The target is a BON domain-containing protein from Hyphomonas.

Target sequence: MSVWFPFGFEQSRAAHDAAKRLRQAFPSLKIDLHDGRIEISGIAPEEEAAILREAADTMIACRKGLAEAA

Starting antibody Fv, with each chain numbered sequentially: VH: QVQLVQSGAEVKKPGASVKVSCKASGYTFTDSIMNWMRQAPGQGLEWMGWILPLIDEATYADKFQGRVTFTLDTSISTAYMELSRLRSDDTAVYYCARELFSTPGLDYWGQGTLVTVSS VL: DVVMTQSPLSLPVTLGQPASISCRSSQSLLLSNGKNALHWYLQKPGQSPQLLIYLASNRASGVPDRFSGSGSGTDFTLKISRVEAEDVGVYYCMQNAFLPATFGQGTKLEIK

All the complexes here are computer models, and every binding outcome is predicted from them rather than measured.

## Heavy-chain 99, light-chain 33

What happens on changing heavy-chain glutamate 99 to aspartate and light-chain asparagine 33 to isoleucine?

Prediction: This mutant is expected to bind far more weakly than the starting design, which remains the running best. Originally, Glu99 forms a salt bridge with target Arg37, and Asn33 hydrogen-bonds to target Glu39. Aspartate has less reach and isoleucine has no polar side chain, so either could be responsible. The mutant cannot be placed reliably on the target.

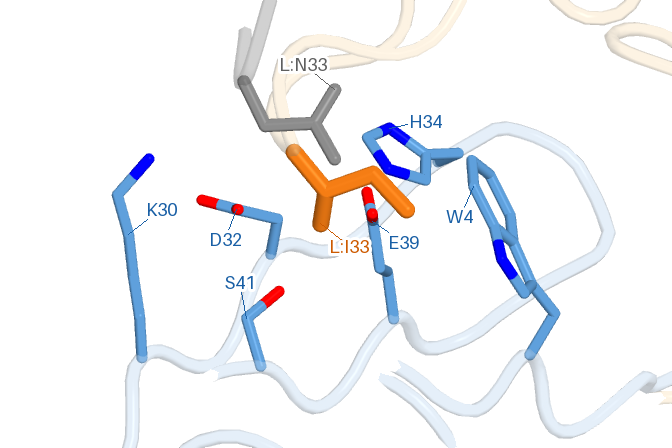
Light-chain asparagine 33 to isoleucine, overlaid on the earlier pose near target Glu39, with the old side chain gray, the new orange and target residues blue. These views use one predicted model apiece and draw its polar contacts as dashes; the text goes by what most predictions agree on, which may be fewer bonds.

## Heavy-chain 99 and 101

What if heavy-chain glutamate 99 to aspartate comes with heavy-chain phenylalanine 101 to tyrosine?

Prediction: Computed affinity is much lower. Yet Asp99 keeps the salt bridge, and Tyr101, like phenylalanine, lies against target Val3, Phe5, Pro6 and Leu52, with a backbone hydrogen bond to target Trp4. These contacts do not explain the loss.

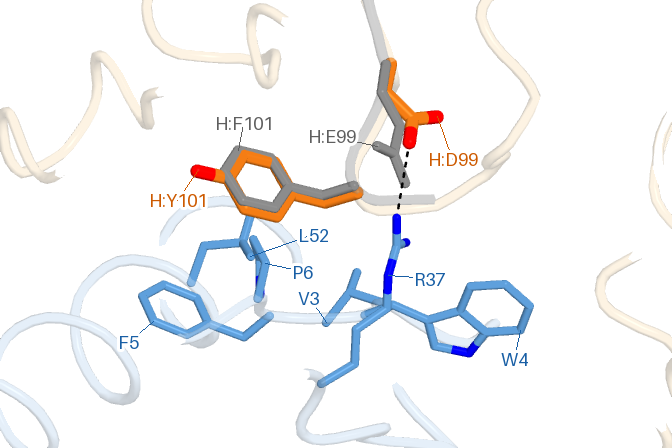
Heavy-chain glutamate 99 to aspartate and phenylalanine 101 to tyrosine, with target Phe5 and Arg37.

## Heavy-chain 54, light-chain 98

How do heavy-chain leucine 54 to glycine and light-chain phenylalanine 98 to lysine fare?

Prediction: The pair is predicted to be very harmful, and no dependable complex emerges. Leu54 normally rests on Ala56 in a target helix, while Phe98 only grazes target Asp35. Glycine removes a nonpolar contact and may loosen the CDR-H2 loop, though the lysine could also contribute.

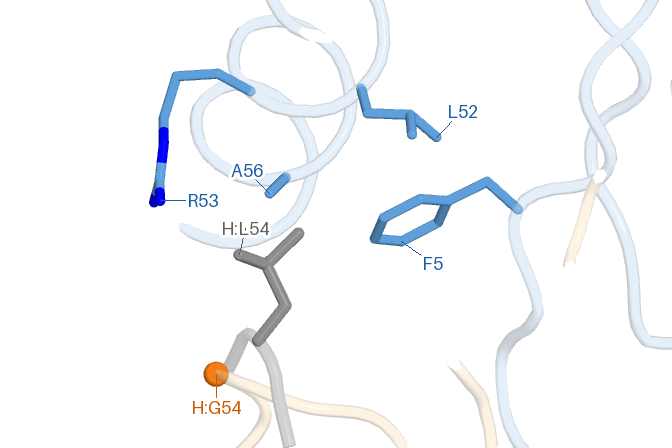
Heavy-chain leucine 54 to glycine, overlaid on the earlier pose near target Ala56.

## Heavy-chain 57, light-chain 99

What about heavy-chain glutamate 57 to methionine with light-chain leucine 99 to aspartate?

Prediction: The replacements are predicted to be harmless, but bring no gain and are not kept. Met57 gives up a salt bridge to target Arg63 while still lying against it and reaching target Gln11. Asp99 merely brushes the surface where leucine contacted target Phe9 and Gly36 and made a backbone hydrogen bond to target Asp35. Neither original side chain appears essential.

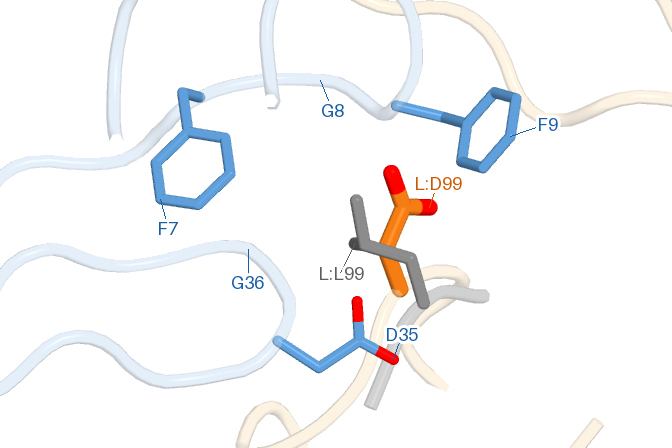
Light-chain leucine 99 to aspartate, with target Phe9, Asp35 and Gly36.

## Heavy-chain 99, light-chain 55

What follows from heavy-chain glutamate 99 to tryptophan and light-chain leucine 55 to tyrosine?

Prediction: Modelled binding is far weaker, with no trustworthy pose. Leu55 had only a glancing contact with target Trp4. The likelier cause is bulky, neutral Trp99, which cannot reproduce the salt bridge to target Arg37, but this mutant does not separate the two.

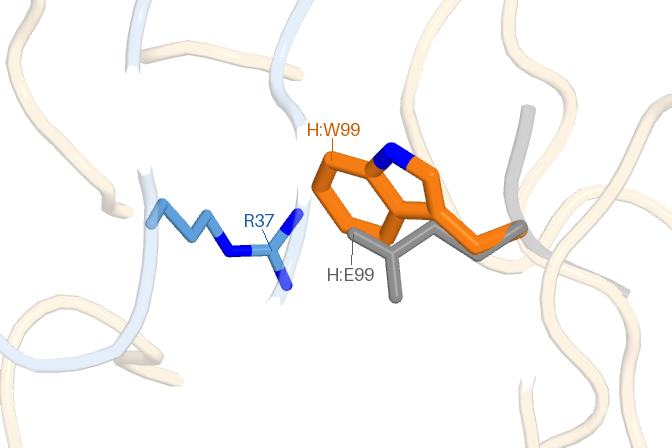
Heavy-chain glutamate 99 to tryptophan, overlaid on the earlier pose beside target Arg37.

## Heavy-chain 52

What does heavy-chain leucine 52 to phenylalanine do alone?

Prediction: It is predicted to be harmful. The ring touches target Phe5 and Pro6 just as leucine did, but heavy-chain Phe101 loses its contact with Phe5. The larger side chain may crowd a patch that the two binder residues share.

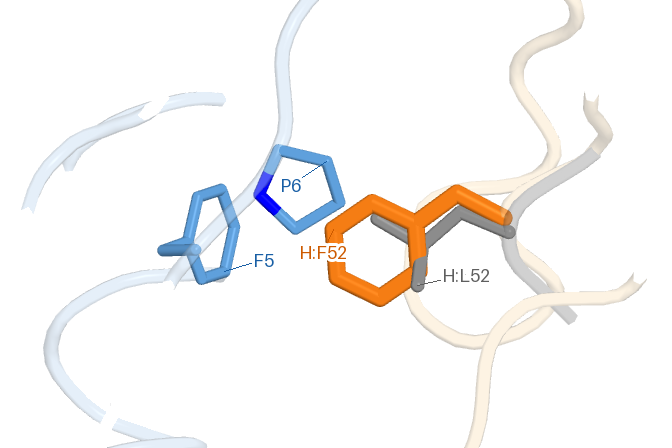
Heavy-chain leucine 52 to phenylalanine, with target Phe5 and Pro6.

## Tyrosines at heavy-chain 99 and 101

How does binding respond to heavy-chain glutamate 99 to tyrosine and heavy-chain phenylalanine 101 to tyrosine?

Prediction: Expected affinity falls sharply, and the binder's placement becomes uncertain. Target Arg37 again loses its acidic partner, while position 101 gains a hydroxyl at a largely nonpolar site. Either could matter, although every mutant lacking heavy-chain Glu99 has fared poorly so far.

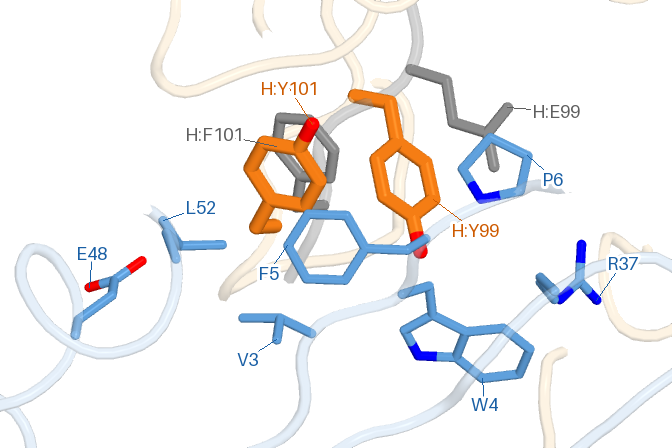
Heavy-chain glutamate 99 and phenylalanine 101, each changed to tyrosine, with target Phe5 and Arg37.

## Heavy-chain 101

What is the effect of heavy-chain phenylalanine 101 to isoleucine?

Prediction: This single replacement is predicted to be very harmful, leaving no convincing complex. In the running best, the ring spans target Val3, Phe5 and Pro6 on a strand and target Leu52 on a helix. Isoleucine is also hydrophobic, but its smaller, branched shape probably cannot fill that space.

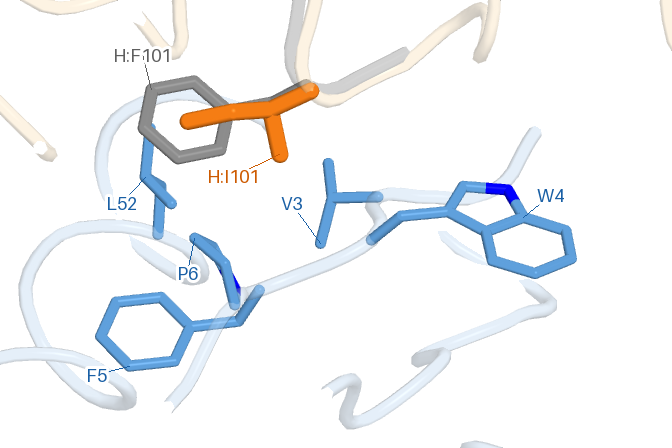
Heavy-chain phenylalanine 101 to isoleucine, with target Val3, Phe5, Pro6 and Leu52.

## Heavy-chain 101, light-chain 35

What if heavy-chain phenylalanine 101 to tyrosine is paired with light-chain lysine 35 to tyrosine?

Prediction: Computed affinity is about the same, so the running best stands. Tyr101 preserves the phenylalanine's contacts, and Tyr35 trades a hydrogen bond with target Ser2 for packing against target Trp4. Tyrosine thus seems tolerable at 101, which points to heavy-chain position 99 in the earlier pairs, unless Tyr35 is masking a cost.

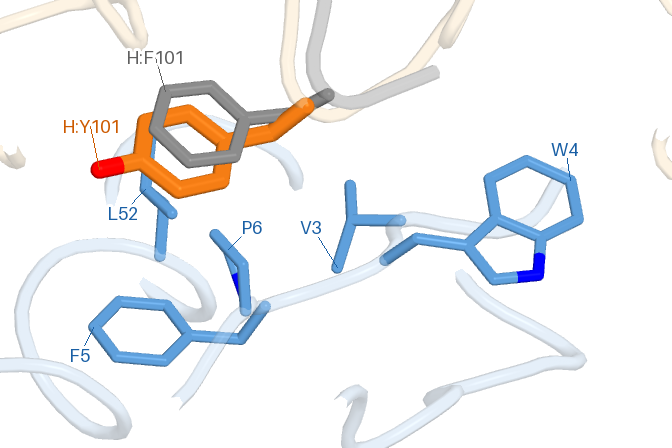
Heavy-chain phenylalanine 101 to tyrosine, with target Val3 through Pro6 and Leu52.

## Heavy-chain 57 and 104

Where do heavy-chain glutamate 57 to glutamine and heavy-chain proline 104 to lysine lead?

Prediction: The mutant is predicted to bind far more weakly, and its pose is unresolved. Glutamine cannot form the salt bridge to target Arg63, but that loss was tolerated in the methionine mutant. Suspicion therefore falls on Lys104, which puts a long, charged side chain where proline sat against target Trp4.

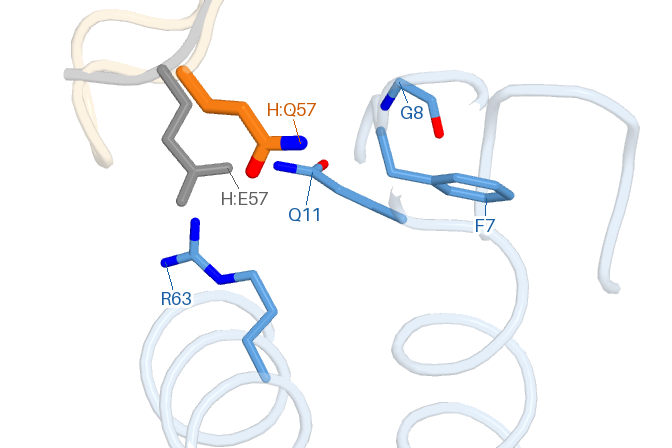
Heavy-chain glutamate 57 to glutamine, overlaid on the earlier pose near target Arg63.

## Aspartates at heavy-chain 99 and light-chain 33

How does heavy-chain glutamate 99 to aspartate combine with light-chain asparagine 33 to aspartate?

Prediction: Modelled affinity is lower. Asp99 loses the salt bridge to target Arg37 and finds no lasting substitute. Asp33 places a negative charge beside target Glu39, where asparagine offered a hydrogen bond. Lost attraction and new repulsion plausibly both contribute.

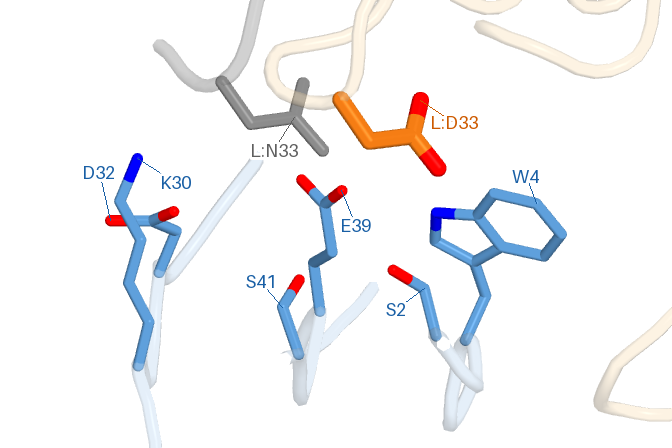
Light-chain asparagine 33 to aspartate, with target Asp32 and Glu39.

## Light-chain 97 and 99

What comes of light-chain alanine 97 to glutamine and light-chain leucine 99 to proline?

Prediction: The pair is predicted to be helpful and becomes the running best. Gln97, like alanine, only skims the target's Asp35 loop. Pro99 stays against target Gly36 but gives up target Phe9 and the backbone hydrogen bond to Asp35.

Elsewhere, light-chain Phe98 settles against Asp35, heavy-chain Trp50 shifts from target Arg37 to Phe7, and hydrogen bonds to target Gly8 and Asp32 disappear. Proline may stiffen CDR-L3 in a useful shape, but these mixed changes single out neither replacement.

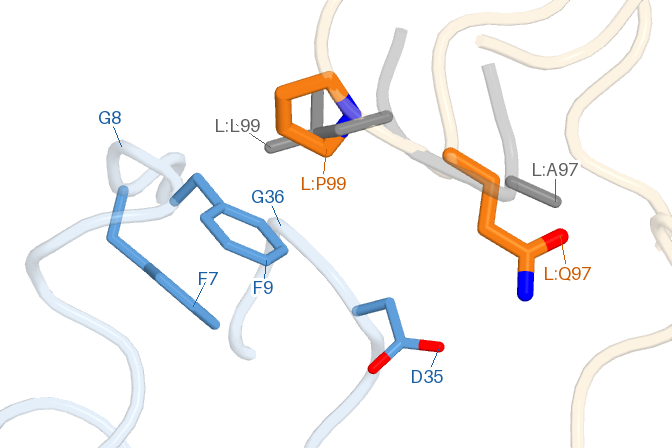
Light-chain alanine 97 to glutamine and leucine 99 to proline, with target Asp35 and Gly36.

## Heavy-chain 52 revisited

With light-chain Gln97 and Pro99 in place, how does heavy-chain leucine 52 to phenylalanine fare?

Prediction: Binding is again expected to be weaker. Both side chains contact target Phe5 and Pro6, and this time nothing is lost elsewhere. Crowding remains possible, but the contacts offer no explanation.

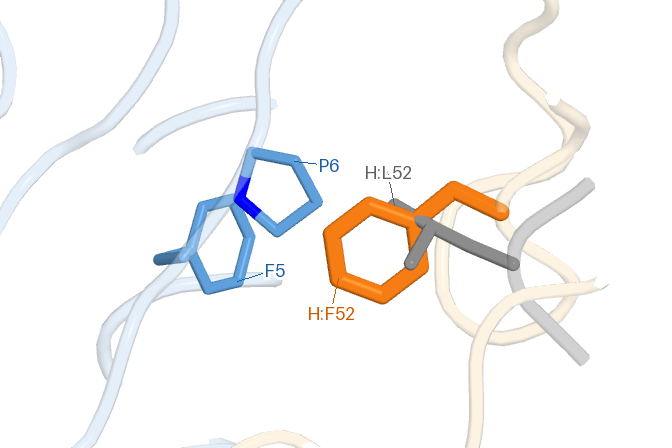
Heavy-chain leucine 52 to phenylalanine, beside target Phe5 and Pro6.

## Heavy-chain 52 and 104

What if heavy-chain proline 104 to isoleucine accompanies heavy-chain leucine 52 to phenylalanine?

Prediction: Together they are predicted to be harmless, leaving the running best unchanged. Phe52 retains leucine's contacts, though heavy-chain Phe101 loses target Phe5. Ile104 keeps proline's contact with target Trp4 and also reaches target Arg37. Since Phe52 alone is unfavorable, Ile104 appears to offset its cost.

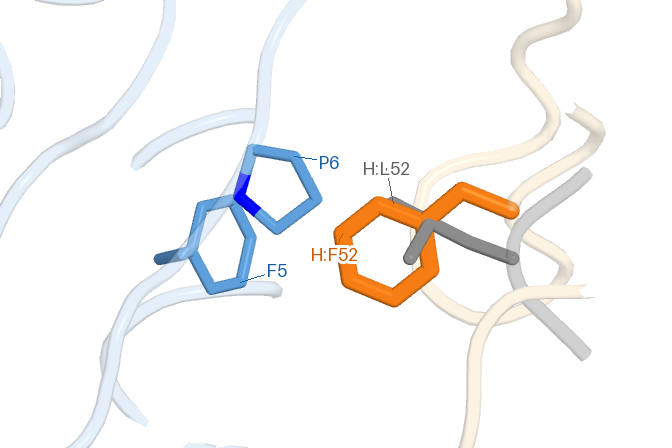
Heavy-chain leucine 52 to phenylalanine, near target Phe5 and Pro6.

## Light-chain 33 and 100

What do light-chain asparagine 33 to lysine and light-chain proline 100 to leucine do?

Prediction: The mutant is predicted to bind more tightly, and both replacements are carried forward. Neither new residue touches the target consistently, nor did Pro100. Target Glu39 loses its hydrogen bond to Asn33 and a salt bridge to light-chain Lys35, but gains a hydrogen bond to light-chain Ser32. Longer-range attraction from Lys33 or a reshaped CDR-L3 might help, but the contacts leave the gain unexplained.

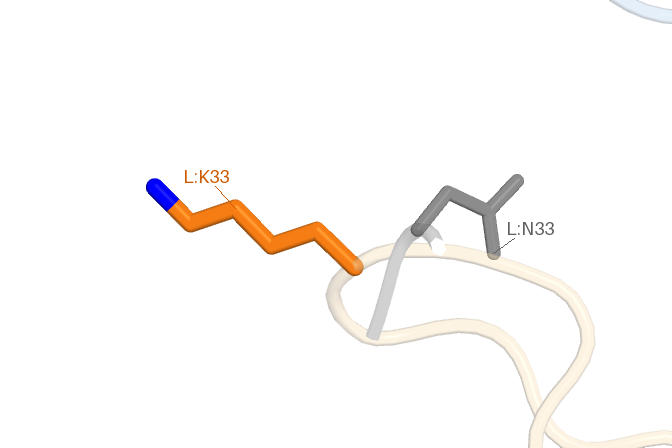
Light-chain asparagine 33 to lysine, with the earlier binder overlaid on the mutant's pose.

## Heavy-chain 52 and 54

How about heavy-chain leucine 52 to aspartate with heavy-chain leucine 54 to proline?

Prediction: Computed affinity is far lower, with no reliable binding arrangement, so both leucines stay. Heavy-chain Leu52 had covered target Phe5, while Leu54 lay along target Leu52, Arg53 and Ala56. Burying a charge against a nonpolar ring is generally costly, and proline may distort the loop.

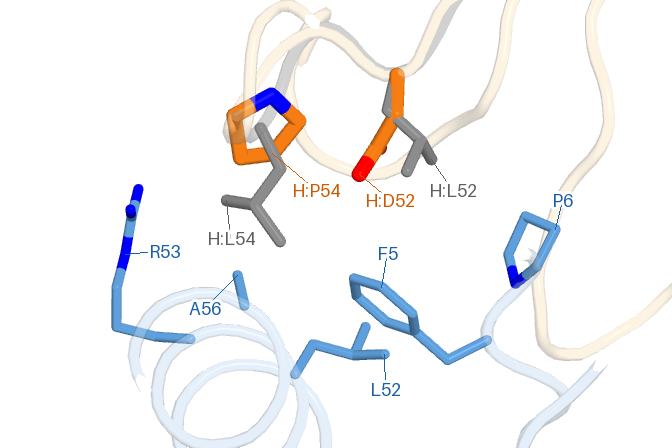
Heavy-chain leucine 52 to aspartate and leucine 54 to proline, overlaid on the earlier pose near target Phe5 and Ala56.

## Heavy-chain 104

What does heavy-chain proline 104 to isoleucine do by itself?

Prediction: It is predicted to be helpful and joins the running best. Both residues lean on target Trp4, and the Arg37 contact seen earlier with Ile104 is absent. Elsewhere, light-chain Pro99 moves from target Gly8 to Pro6, while contacts with target Arg53 and Glu39 are lost. Isoleucine may fit the tryptophan ring better or let CDR-H3 relax.

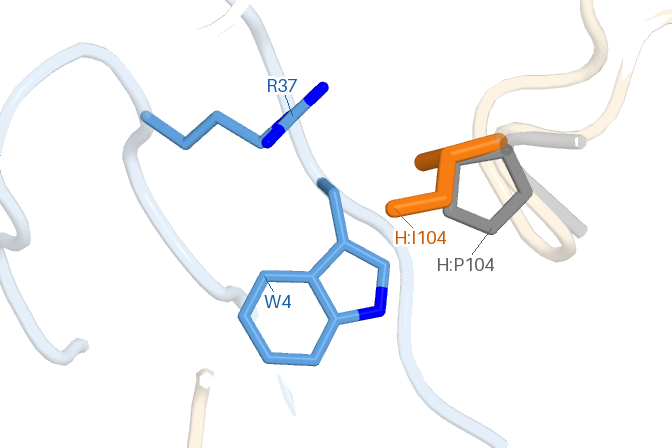
Heavy-chain proline 104 to isoleucine, with target Trp4 and Arg37.

## What this target wants

The overall best design carries heavy-chain Ile104 with light-chain Lys33, Gln97, Pro99 and Leu100. It is predicted to bind far more tightly than the starting design, and its interface is modelled with confidence.

Final sequence: VH: QVQLVQSGAEVKKPGASVKVSCKASGYTFTDSIMNWMRQAPGQGLEWMGWILPLIDEATYADKFQGRVTFTLDTSISTAYMELSRLRSDDTAVYYCARELFSTIGLDYWGQGTLVTVSS VL: DVVMTQSPLSLPVTLGQPASISCRSSQSLLLSKGKNALHWYLQKPGQSPQLLIYLASNRASGVPDRFSGSGSGTDFTLKISRVEAEDVGVYYCMQNQFPLATFGQGTKLEIK

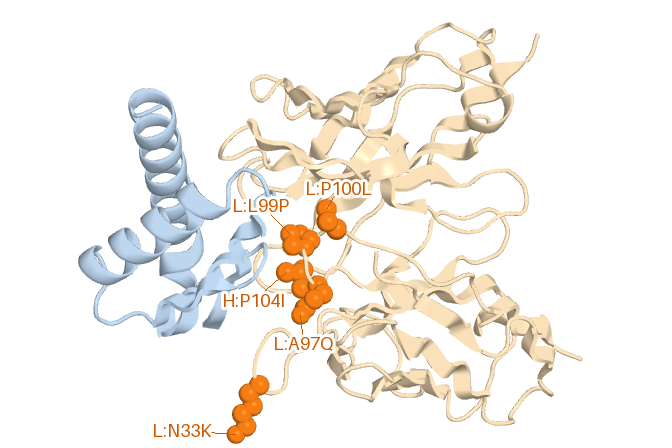
The final complex, with the target pale blue, the binder pale orange and side chains that differ from the start as orange spheres.

The predictions favor hydrophobic coverage of the target strand from Val3 to Phe7 and the neighboring helix. On the heavy chain, that means an aromatic ring at 101, isoleucine at 104 against target Trp4, and leucines at 52 and 54. They also favor heavy-chain Glu99, since every mutant replacing it fares worse, although it is never replaced alone and its salt bridge is not among the final contacts. The charge on heavy-chain Glu57 looks more dispensable.

On the light chain, the predictions favor Gln97 with Pro99, which meet target Gly36 and Arg37 through packing and a backbone hydrogen bond, and Lys33 with Leu100. Each is supported only as a pair.

The clearest things to avoid are isoleucine at heavy-chain 101 and phenylalanine at heavy-chain 52. Paired replacements also argue, less directly, against aspartate at heavy-chain 52, lysine at heavy-chain 104, glycine or proline at heavy-chain 54, and an acid facing target Glu39.